Interviewer: A tryptophan sits on a strand of the molybdopterin synthase catalytic subunit, at the site this nanobody faces.

The target is: MANFLSITREPLDVAAITNSIFHEDCGAVSLFVGTTRKSFDGKMVHSLEYEAYETMALKELKKICDSVRSNWKDVVNIAIHHRLGLVAPKEASVVIAISSPHREDAFKAVSYSIEHLKKSVPIWKKELYSDGDSSWKENKECQWMNMRQRQLYFPKNSDM

The starting nanobody, numbered sequentially along its chain, is: EVQLVESGGGLVQPGRSLTLSCAASGFTVSNAVMGWYRQAPGKQRELVAAIYRDTTIYADSVKGRFTISRDNAKNSIYLQMNSLRPEDTALYYCARRLLGGERGSDTVWGQGTQVTVSS

Computed backbone of the complex, before any changes:
Amino acid sequence: MANFLSITREPLDVAAITNSIFHEDCGAVSLFVGTTRKSFDGKMVHSLEYEAYETMALKELKKICDSVRSNWKDVVNIAIHHRLGLVAPKEASVVIAISSPHREDAFKAVSYSIEHLKKSVPIWKKELYSDGDSSWKENKECQWMNMRQRQLYFPKNSDM
Amino acid sequence: EVQLVESGGGLVQPGRSLTLSCAASGFTVSNAVMGWYRQAPGKQRELVAAIYRDTTIYADSVKGRFTISRDNAKNSIYLQMNSLRPEDTALYYCARRLLGGERGSDTVWGQGTQVTVSS
């Protein structure tokens, strides 16, 4: 029974992550892969850029694992990997893989994990559009960086 | 509606201490990732410290000297700055980051409080 948690700037290897959580007592593995999608409402998404405070994010991921095990006692292995930096369309930003003896628990645990990841884990994303600059238009944020925003924007918060 | 008001900056000699305060209104600080950032002239803004739930993080340049804290009753965060150095001279900003939705997070900034450490 193990947790495999990673916050990384490297591409996510879905096959390797899935293989890491197989177990001989488990009849099911459930998998969620979050990917970058295009927009069809007038703008094309070039990529998403993800940032996080890694120590905070890892601690919150561990809390998700603890909650999963409290709710589904038969869950065996849990992998949660989140990528930071630029993630292009069709590339994975997050992989959640959970092994369990029973498929229903595996499905429920993965669903719980992604919902709580989105809700509670301090990972932020920014949409980068192919027909223009980034979508950072927040007035207060732009006030302090207005003259420099264009040159220093990517990837400015990675130094945290 | 959402506001952050920093205070406590000033001119100090190297080796001395200051405490910065950030009073928040329009939201609850315990529900957000709160942080202190600083920007020196000609430099990019950088994270100094952040707090979320029971976790704190610090920039390497301030570890062991600065301490971030939160007072939920006063809806405020603080930055205790000990052993100040001339390179800590900067405009210090309080910031709130809400946890992101599908499109990302809004960041709210205060107006900043100046800290000047003169040798």
């Amino acid at each position: 029974m193990a947790n495999f948690l990673s916050i990384t700037r490297e591409p996510l290897d879905v096959a390797a992550i899935t293989n890491s959580i197989f177990h001989e007592d488990c009849g099911a593995v459930s998998l969620f892969v979050g990917t970058t999608r295009k927009s069809f409402d007038g703008k094309m998404v070039h990529s998403l850029e993800y940032e996080a405070y890694e120590t905070m994010a890892l601690k919150e991921l561990k809390k998700i694992c603890d909650s999963v095990r409290s709710n589904w006692k038969d869950v065996v292995n849990i992998a949660i990997h989140h990528r930071l930096g630029l993630v292009a369309p069709k590339e994975a930003s997050v992989v959640i893989a959970i092994s369990s003896p029973h498929r229903e628990d595996a499905f429920k645990a993965v669903s719980y994990s992604i919902e709580h990841l989105k809700k509670s884990v301090p990972i932020w994303k920014k949409e980068l559009y192919s027909d223009g600059d980034s979508s950072w238009k927040e007035n207060k944020e732009c006030q302090w960086m207005n003259m420099r925003q264009r040159q220093l924007y990517f990837p400015k918060n990675s130094d945290m | 509606e959402v506001q952050l008001v920093e205070s406590g900056g000033g001119l100090v000699q190297p080796g001395r201490s200051l405490t910065l305060s950030c009073a928040a209104s329009g939201f609850t600080v315990s529900n957000a990732v709160m942080g202190w950032y600083r920007q020196a002239p000609g430099k990019q803004r950088e994270l100094v410290a952040a707090i979320y739930r029971d976790t704190t993080i610090y920039a390497d340049s301030v570890k062991g000297r600065f301490t971030i804290s939160r007072d939920n009753a006063k809806n405020s965060i603080y930055l205790q700055m000990n052993s100040l150095r001339p390179e800590d001279t900067a405009l210090y900003y309080c910031a709130r980051r809400l946890l992101g939705g599908e499109r990302g997070s809004d960041t709210v900034w205060g107006q900043g409080t100046q800290v000047t450490v003169s040798s």

Designer: Every structure and every substitution's effect here is computed, not measured.

Interviewer: How would you classify R53L, in the binder's CDR2?

Designer: As predicted to reduce affinity. Binder Arg53 forms a salt bridge with target Glu60, which leucine cannot supply. The variant has no reliable pose, so that explanation is an inference.

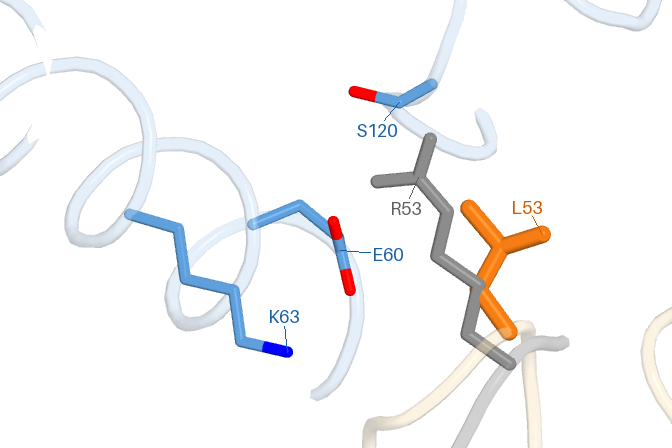
R53L near target Glu60, Lys63 and Ser120, with the old side chain gray, the new one orange and target residues blue. Only one of the repeated predictions is pictured each time, with dashes for its possible hydrogen bonds; the text counts only contacts that most of the models share.

Interviewer: Is S105V, in CDR3, predicted to strengthen or weaken binding?

Designer: To weaken it greatly. Binder Ser105 rests against target Trp124. A branched valine may crowd that spot, though the modelled complex is too uncertain to show it.

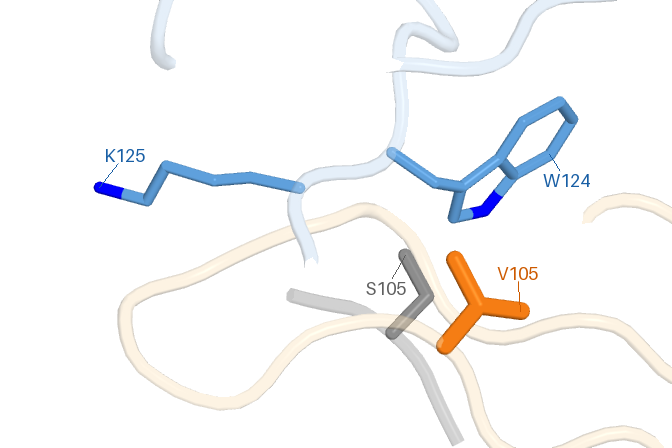
S105V beside target Trp124 and Lys125.

Interviewer: Would A50V, in CDR2, bind any differently?

Designer: Essentially no differently, by prediction. Alanine touches target Tyr53, and valine also reaches target Met56 as the pose shifts. The added contact brings no evident benefit, so the start remains the working design.

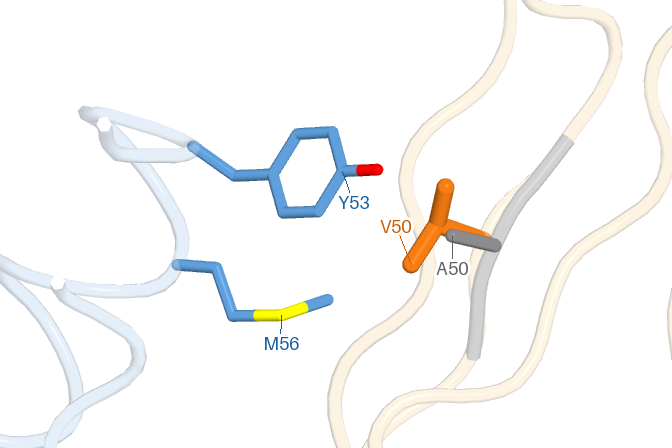
A50V beside target Tyr53 and Met56.

Interviewer: Would R97H, in CDR3, strengthen the grip?

Designer: Yes, predicted binding strengthens, and this becomes the working design. Arginine pairs with target Glu51 and lies against Trp124. Histidine gives up the salt bridge, but packs against and hydrogen-bonds to both target Tyr53 and Trp124. A compact polar ring seems to suit these aromatics, although the pose also moves.

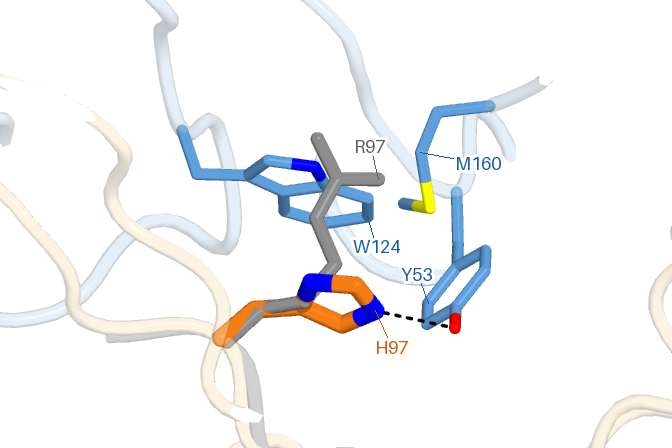
R97H with target Tyr53 and Trp124, the old binder laid onto the new pose.

Interviewer: How does T55E, in CDR2, classify?

Designer: As affinity-enhancing in the prediction, and it is carried forward. Both side chains touch target Met56, while threonine's hydrogen bond to target Lys59 disappears. The shifted pose also loses a salt bridge between binder Asp54 and target Lys63. These contacts don't explain the gain.

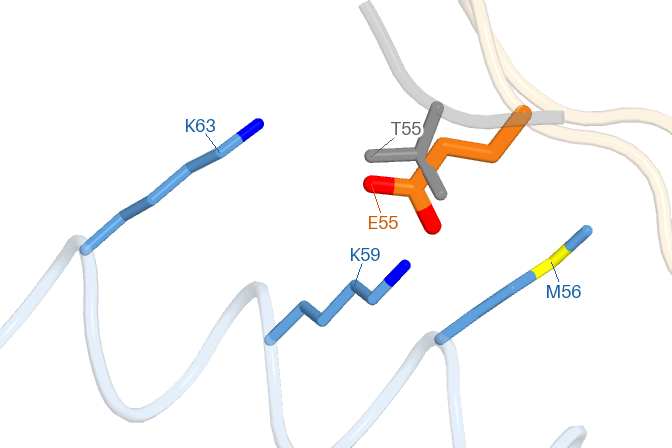
T55E near target Met56, Lys59 and Lys63.

Interviewer: Is Y52M+G104H expected to strengthen or weaken binding?

Designer: To weaken it sharply. In CDR2, Tyr52 spans target Met56, Glu60, Ser120 and Pro122, and hydrogen-bonds to the Ser120 backbone. In CDR3, the Gly104 backbone bonds to target Glu127. The variant yields no dependable pose. Methionine lacks the ring and hydroxyl, and histidine restricts the loop, so either could be responsible.

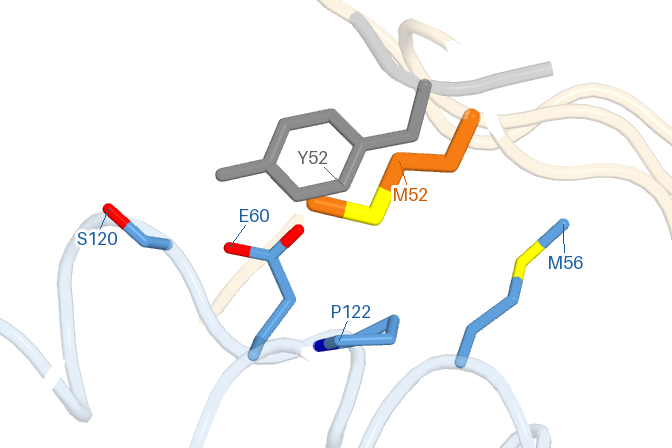
Y52M among target Met56, Glu60, Ser120 and Pro122.

Interviewer: Would E55S+H97K bind differently from the working design?

Designer: Yes, far more weakly, as modelled. Serine only grazes target Met56, where glutamate packs. Lysine gains a salt bridge to target Glu51 and still touches Tyr53 and Trp124, but loses histidine's hydrogen bonds to them. That loss may matter, though this step cannot separate the substitutions.

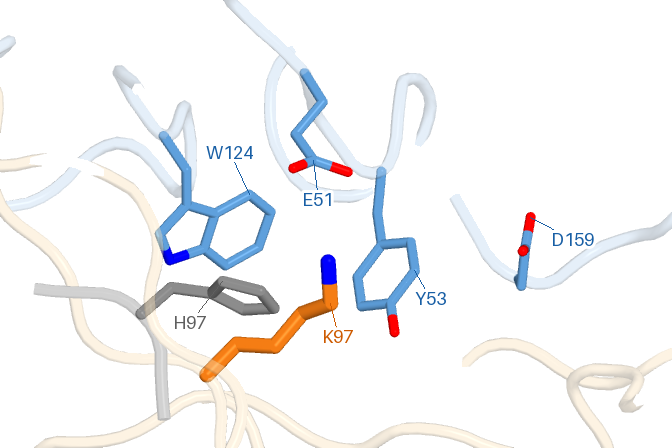
H97K with target Glu51, Tyr53 and Trp124.

Interviewer: Would E55S+H97R tighten the grip?

Designer: No, the predicted grip is much weaker. Here serine keeps the contact with target Met56. Arginine regains target Glu51 and stays against Trp124, but abandons Tyr53. This fits the earlier single substitution at binder position 97, where engaging both aromatics appears worth more than the salt bridge.

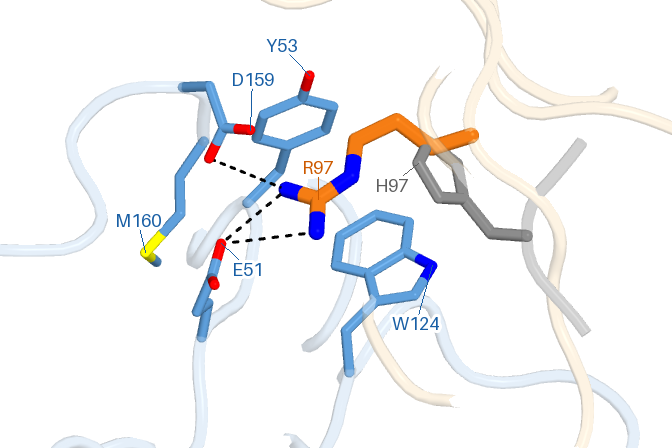
H97R with target Glu51, Tyr53 and Trp124.

Interviewer: How would you classify G100N+G104Y, both in CDR3?

Designer: As strongly affinity-reducing, by prediction. Asparagine trades glycine's backbone bond to target Lys118 for one to Ile123, while leaning on Lys118. Tyrosine loses the backbone bond to target Glu127 and merely brushes the surface. Binder Asp106 also loses its packing and backbone bond with target Lys125. The loop may accommodate one or both side chains poorly.

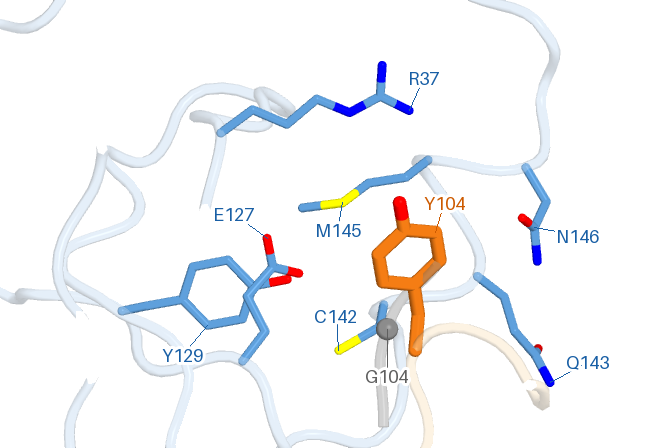
G104Y near target Arg37, Glu127 and Asn146.

Interviewer: Is G101Y, in the same loop, predicted to strengthen or weaken binding?

Designer: To weaken it. Tyrosine reaches target Tyr50, His82, Leu117 and Lys118, with a hydrogen bond to His82. However, glycine's backbone bond to target Lys125 goes, as does that of binder Asp106. The new contacts apparently fail to repay the disturbance to the loop.

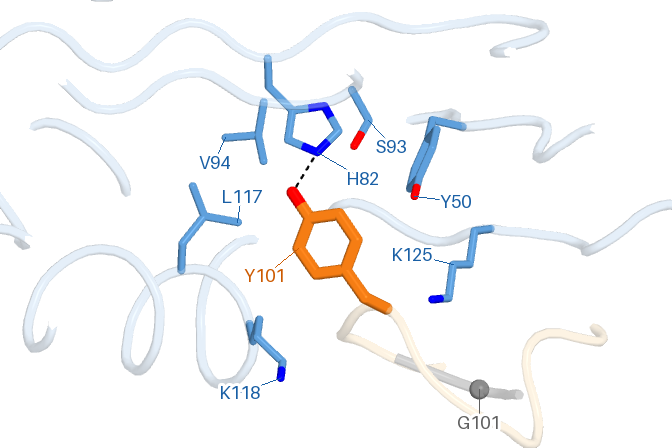
G101Y with target Tyr50, His82, Leu117, Lys118 and Lys125, the old binder laid onto the new pose.

Interviewer: Would H97Q+L99S change binding?

Designer: Yes, it is expected to be far weaker. In the working design, His97 engages target Tyr53 and Trp124, while its CDR3 neighbor Leu99 covers target Ser120, Pro122 and Trp124. Removing both a ring and a hydrophobic side chain plausibly strips away packing, but there is no trustworthy pose to check.

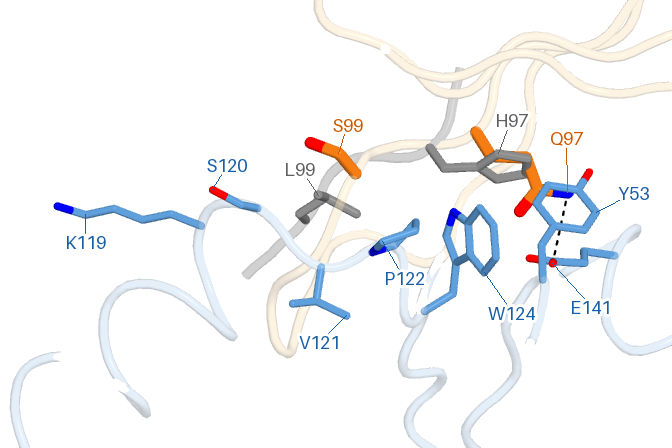
H97Q+L99S near target Tyr53, Ser120, Pro122 and Trp124.

Interviewer: Would G100L+D106N, also in CDR3, strengthen the grip?

Designer: Yes, computed binding strengthens, and both join R97H and T55E in the working design. Where glycine offers a backbone bond to target Lys118, leucine nestles among target Tyr50, Lys118, Ile123, Trp124 and Lys125. Binder Gly101 takes over that bond. Asparagine exchanges aspartate's contacts with target Lys125, including a salt bridge, for packing and a hydrogen bond with Glu127. Leucine plausibly suits the rings and the lysines' hydrocarbon stems, but neither substitution appears alone, so the credit belongs to the pair.

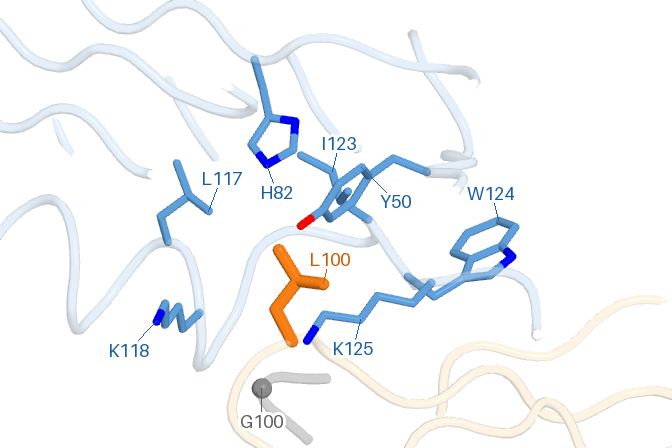
G100L among target Tyr50, Lys118, Ile123, Trp124 and Lys125.

Interviewer: How does the charge reversal E55R classify?

Designer: As neutral in the prediction, so glutamate stays. In the current pose, binder Glu55 forms a salt bridge with target Lys59. Arginine puts a like charge there, yet retains the packing against target Met56 and Lys59. Side-chain length may therefore matter more here than charge.

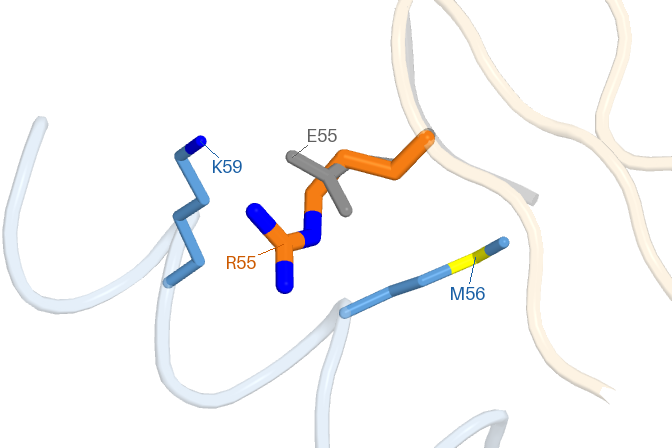
E55R beside target Met56 and Lys59.

Interviewer: Is A50I+R53H predicted to strengthen or weaken binding?

Designer: To weaken it. Isoleucine adds contact with target Met56, but histidine scarcely reaches target Glu60, arginine's salt-bridge partner. Binder Val33 and His97 also lose hold of target Tyr53. Crowding around that tyrosine, the missing salt bridge, or both could account for it.

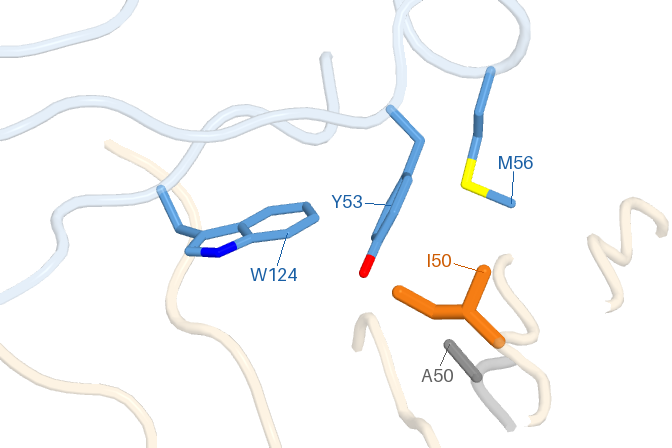
A50I near target Tyr53, Met56 and Trp124.

Interviewer: Would V29L, in CDR1, make any difference?

Designer: Essentially none to predicted binding, and valine stays. Neither side chain makes steady contact with the target, which probably explains why.

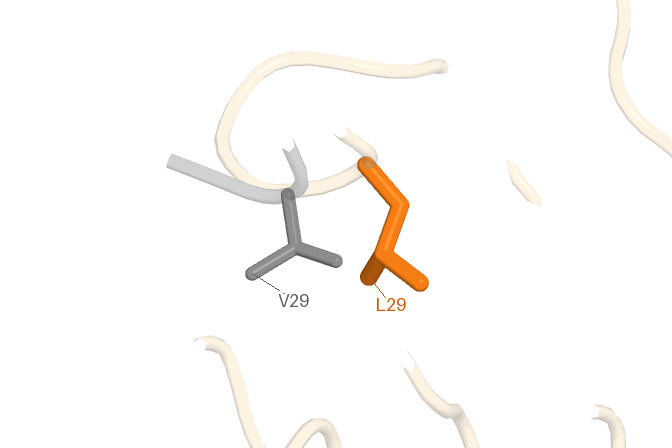
V29L, with no target residue close enough to be drawn.

Interviewer: Would H97Q alone strengthen the grip?

Designer: No, the modelled grip weakens, so histidine stays. Glutamine preserves the packing and hydrogen bond with target Trp124 but loses both with Tyr53. This suggests that histidine's advantage lies in holding the two aromatics at once.

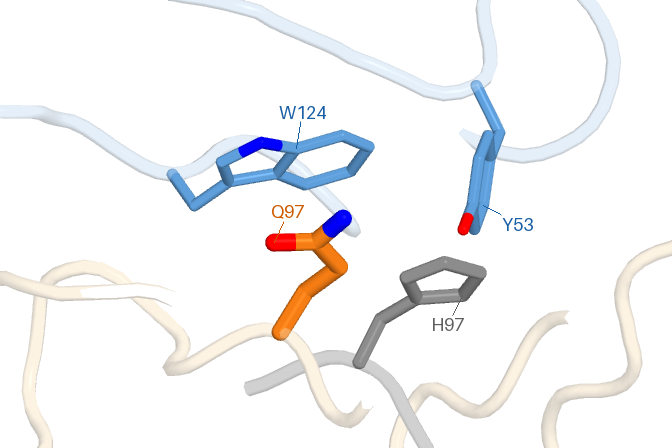
H97Q beside target Tyr53 and Trp124.

Interviewer: Which design ranks highest overall?

Designer: The one carrying T55E+R97H+G100L+D106N, which is predicted to bind far better than the start and has a confidently modelled interface.

Its sequence is: EVQLVESGGGLVQPGRSLTLSCAASGFTVSNAVMGWYRQAPGKQRELVAAIYRDETIYADSVKGRFTISRDNAKNSIYLQMNSLRPEDTALYYCARHLLLGERGSNTVWGQGTQVTVSS

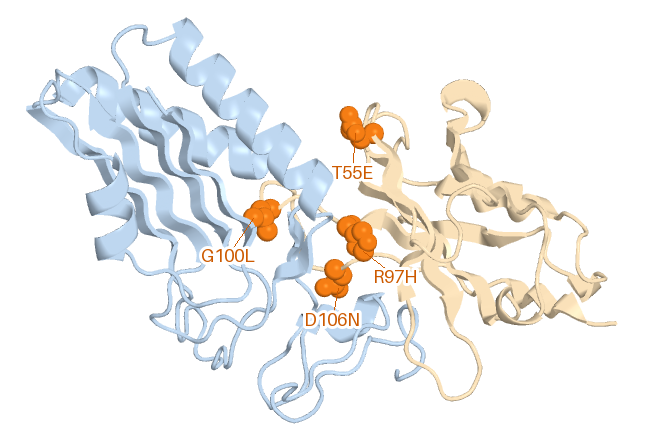
The whole final complex, target pale blue and binder pale orange, with side chains that differ from the start as orange spheres.

Interviewer: What does this target want from a binder?

Designer: The predictions favor histidine at binder position 97, bridging target Tyr53 and Trp124, with binder Val33, Tyr37, Leu47, Ala50 and Ile57 surrounding that tyrosine. In CDR2, they favor keeping the aromatic Tyr52, a positive Arg53 facing target Glu60, and a long side chain of either charge at position 55. In CDR3, they favor hydrophobic Leu100 together with polar Asn106.

They disfavor arginine or glutamine at binder position 97, tyrosine at 101 and valine at 105. Bulk at 104 is also suspect, although it appears only in paired substitutions. Extra contacts seem a poor bargain when they cost the binder its hold on target Tyr53.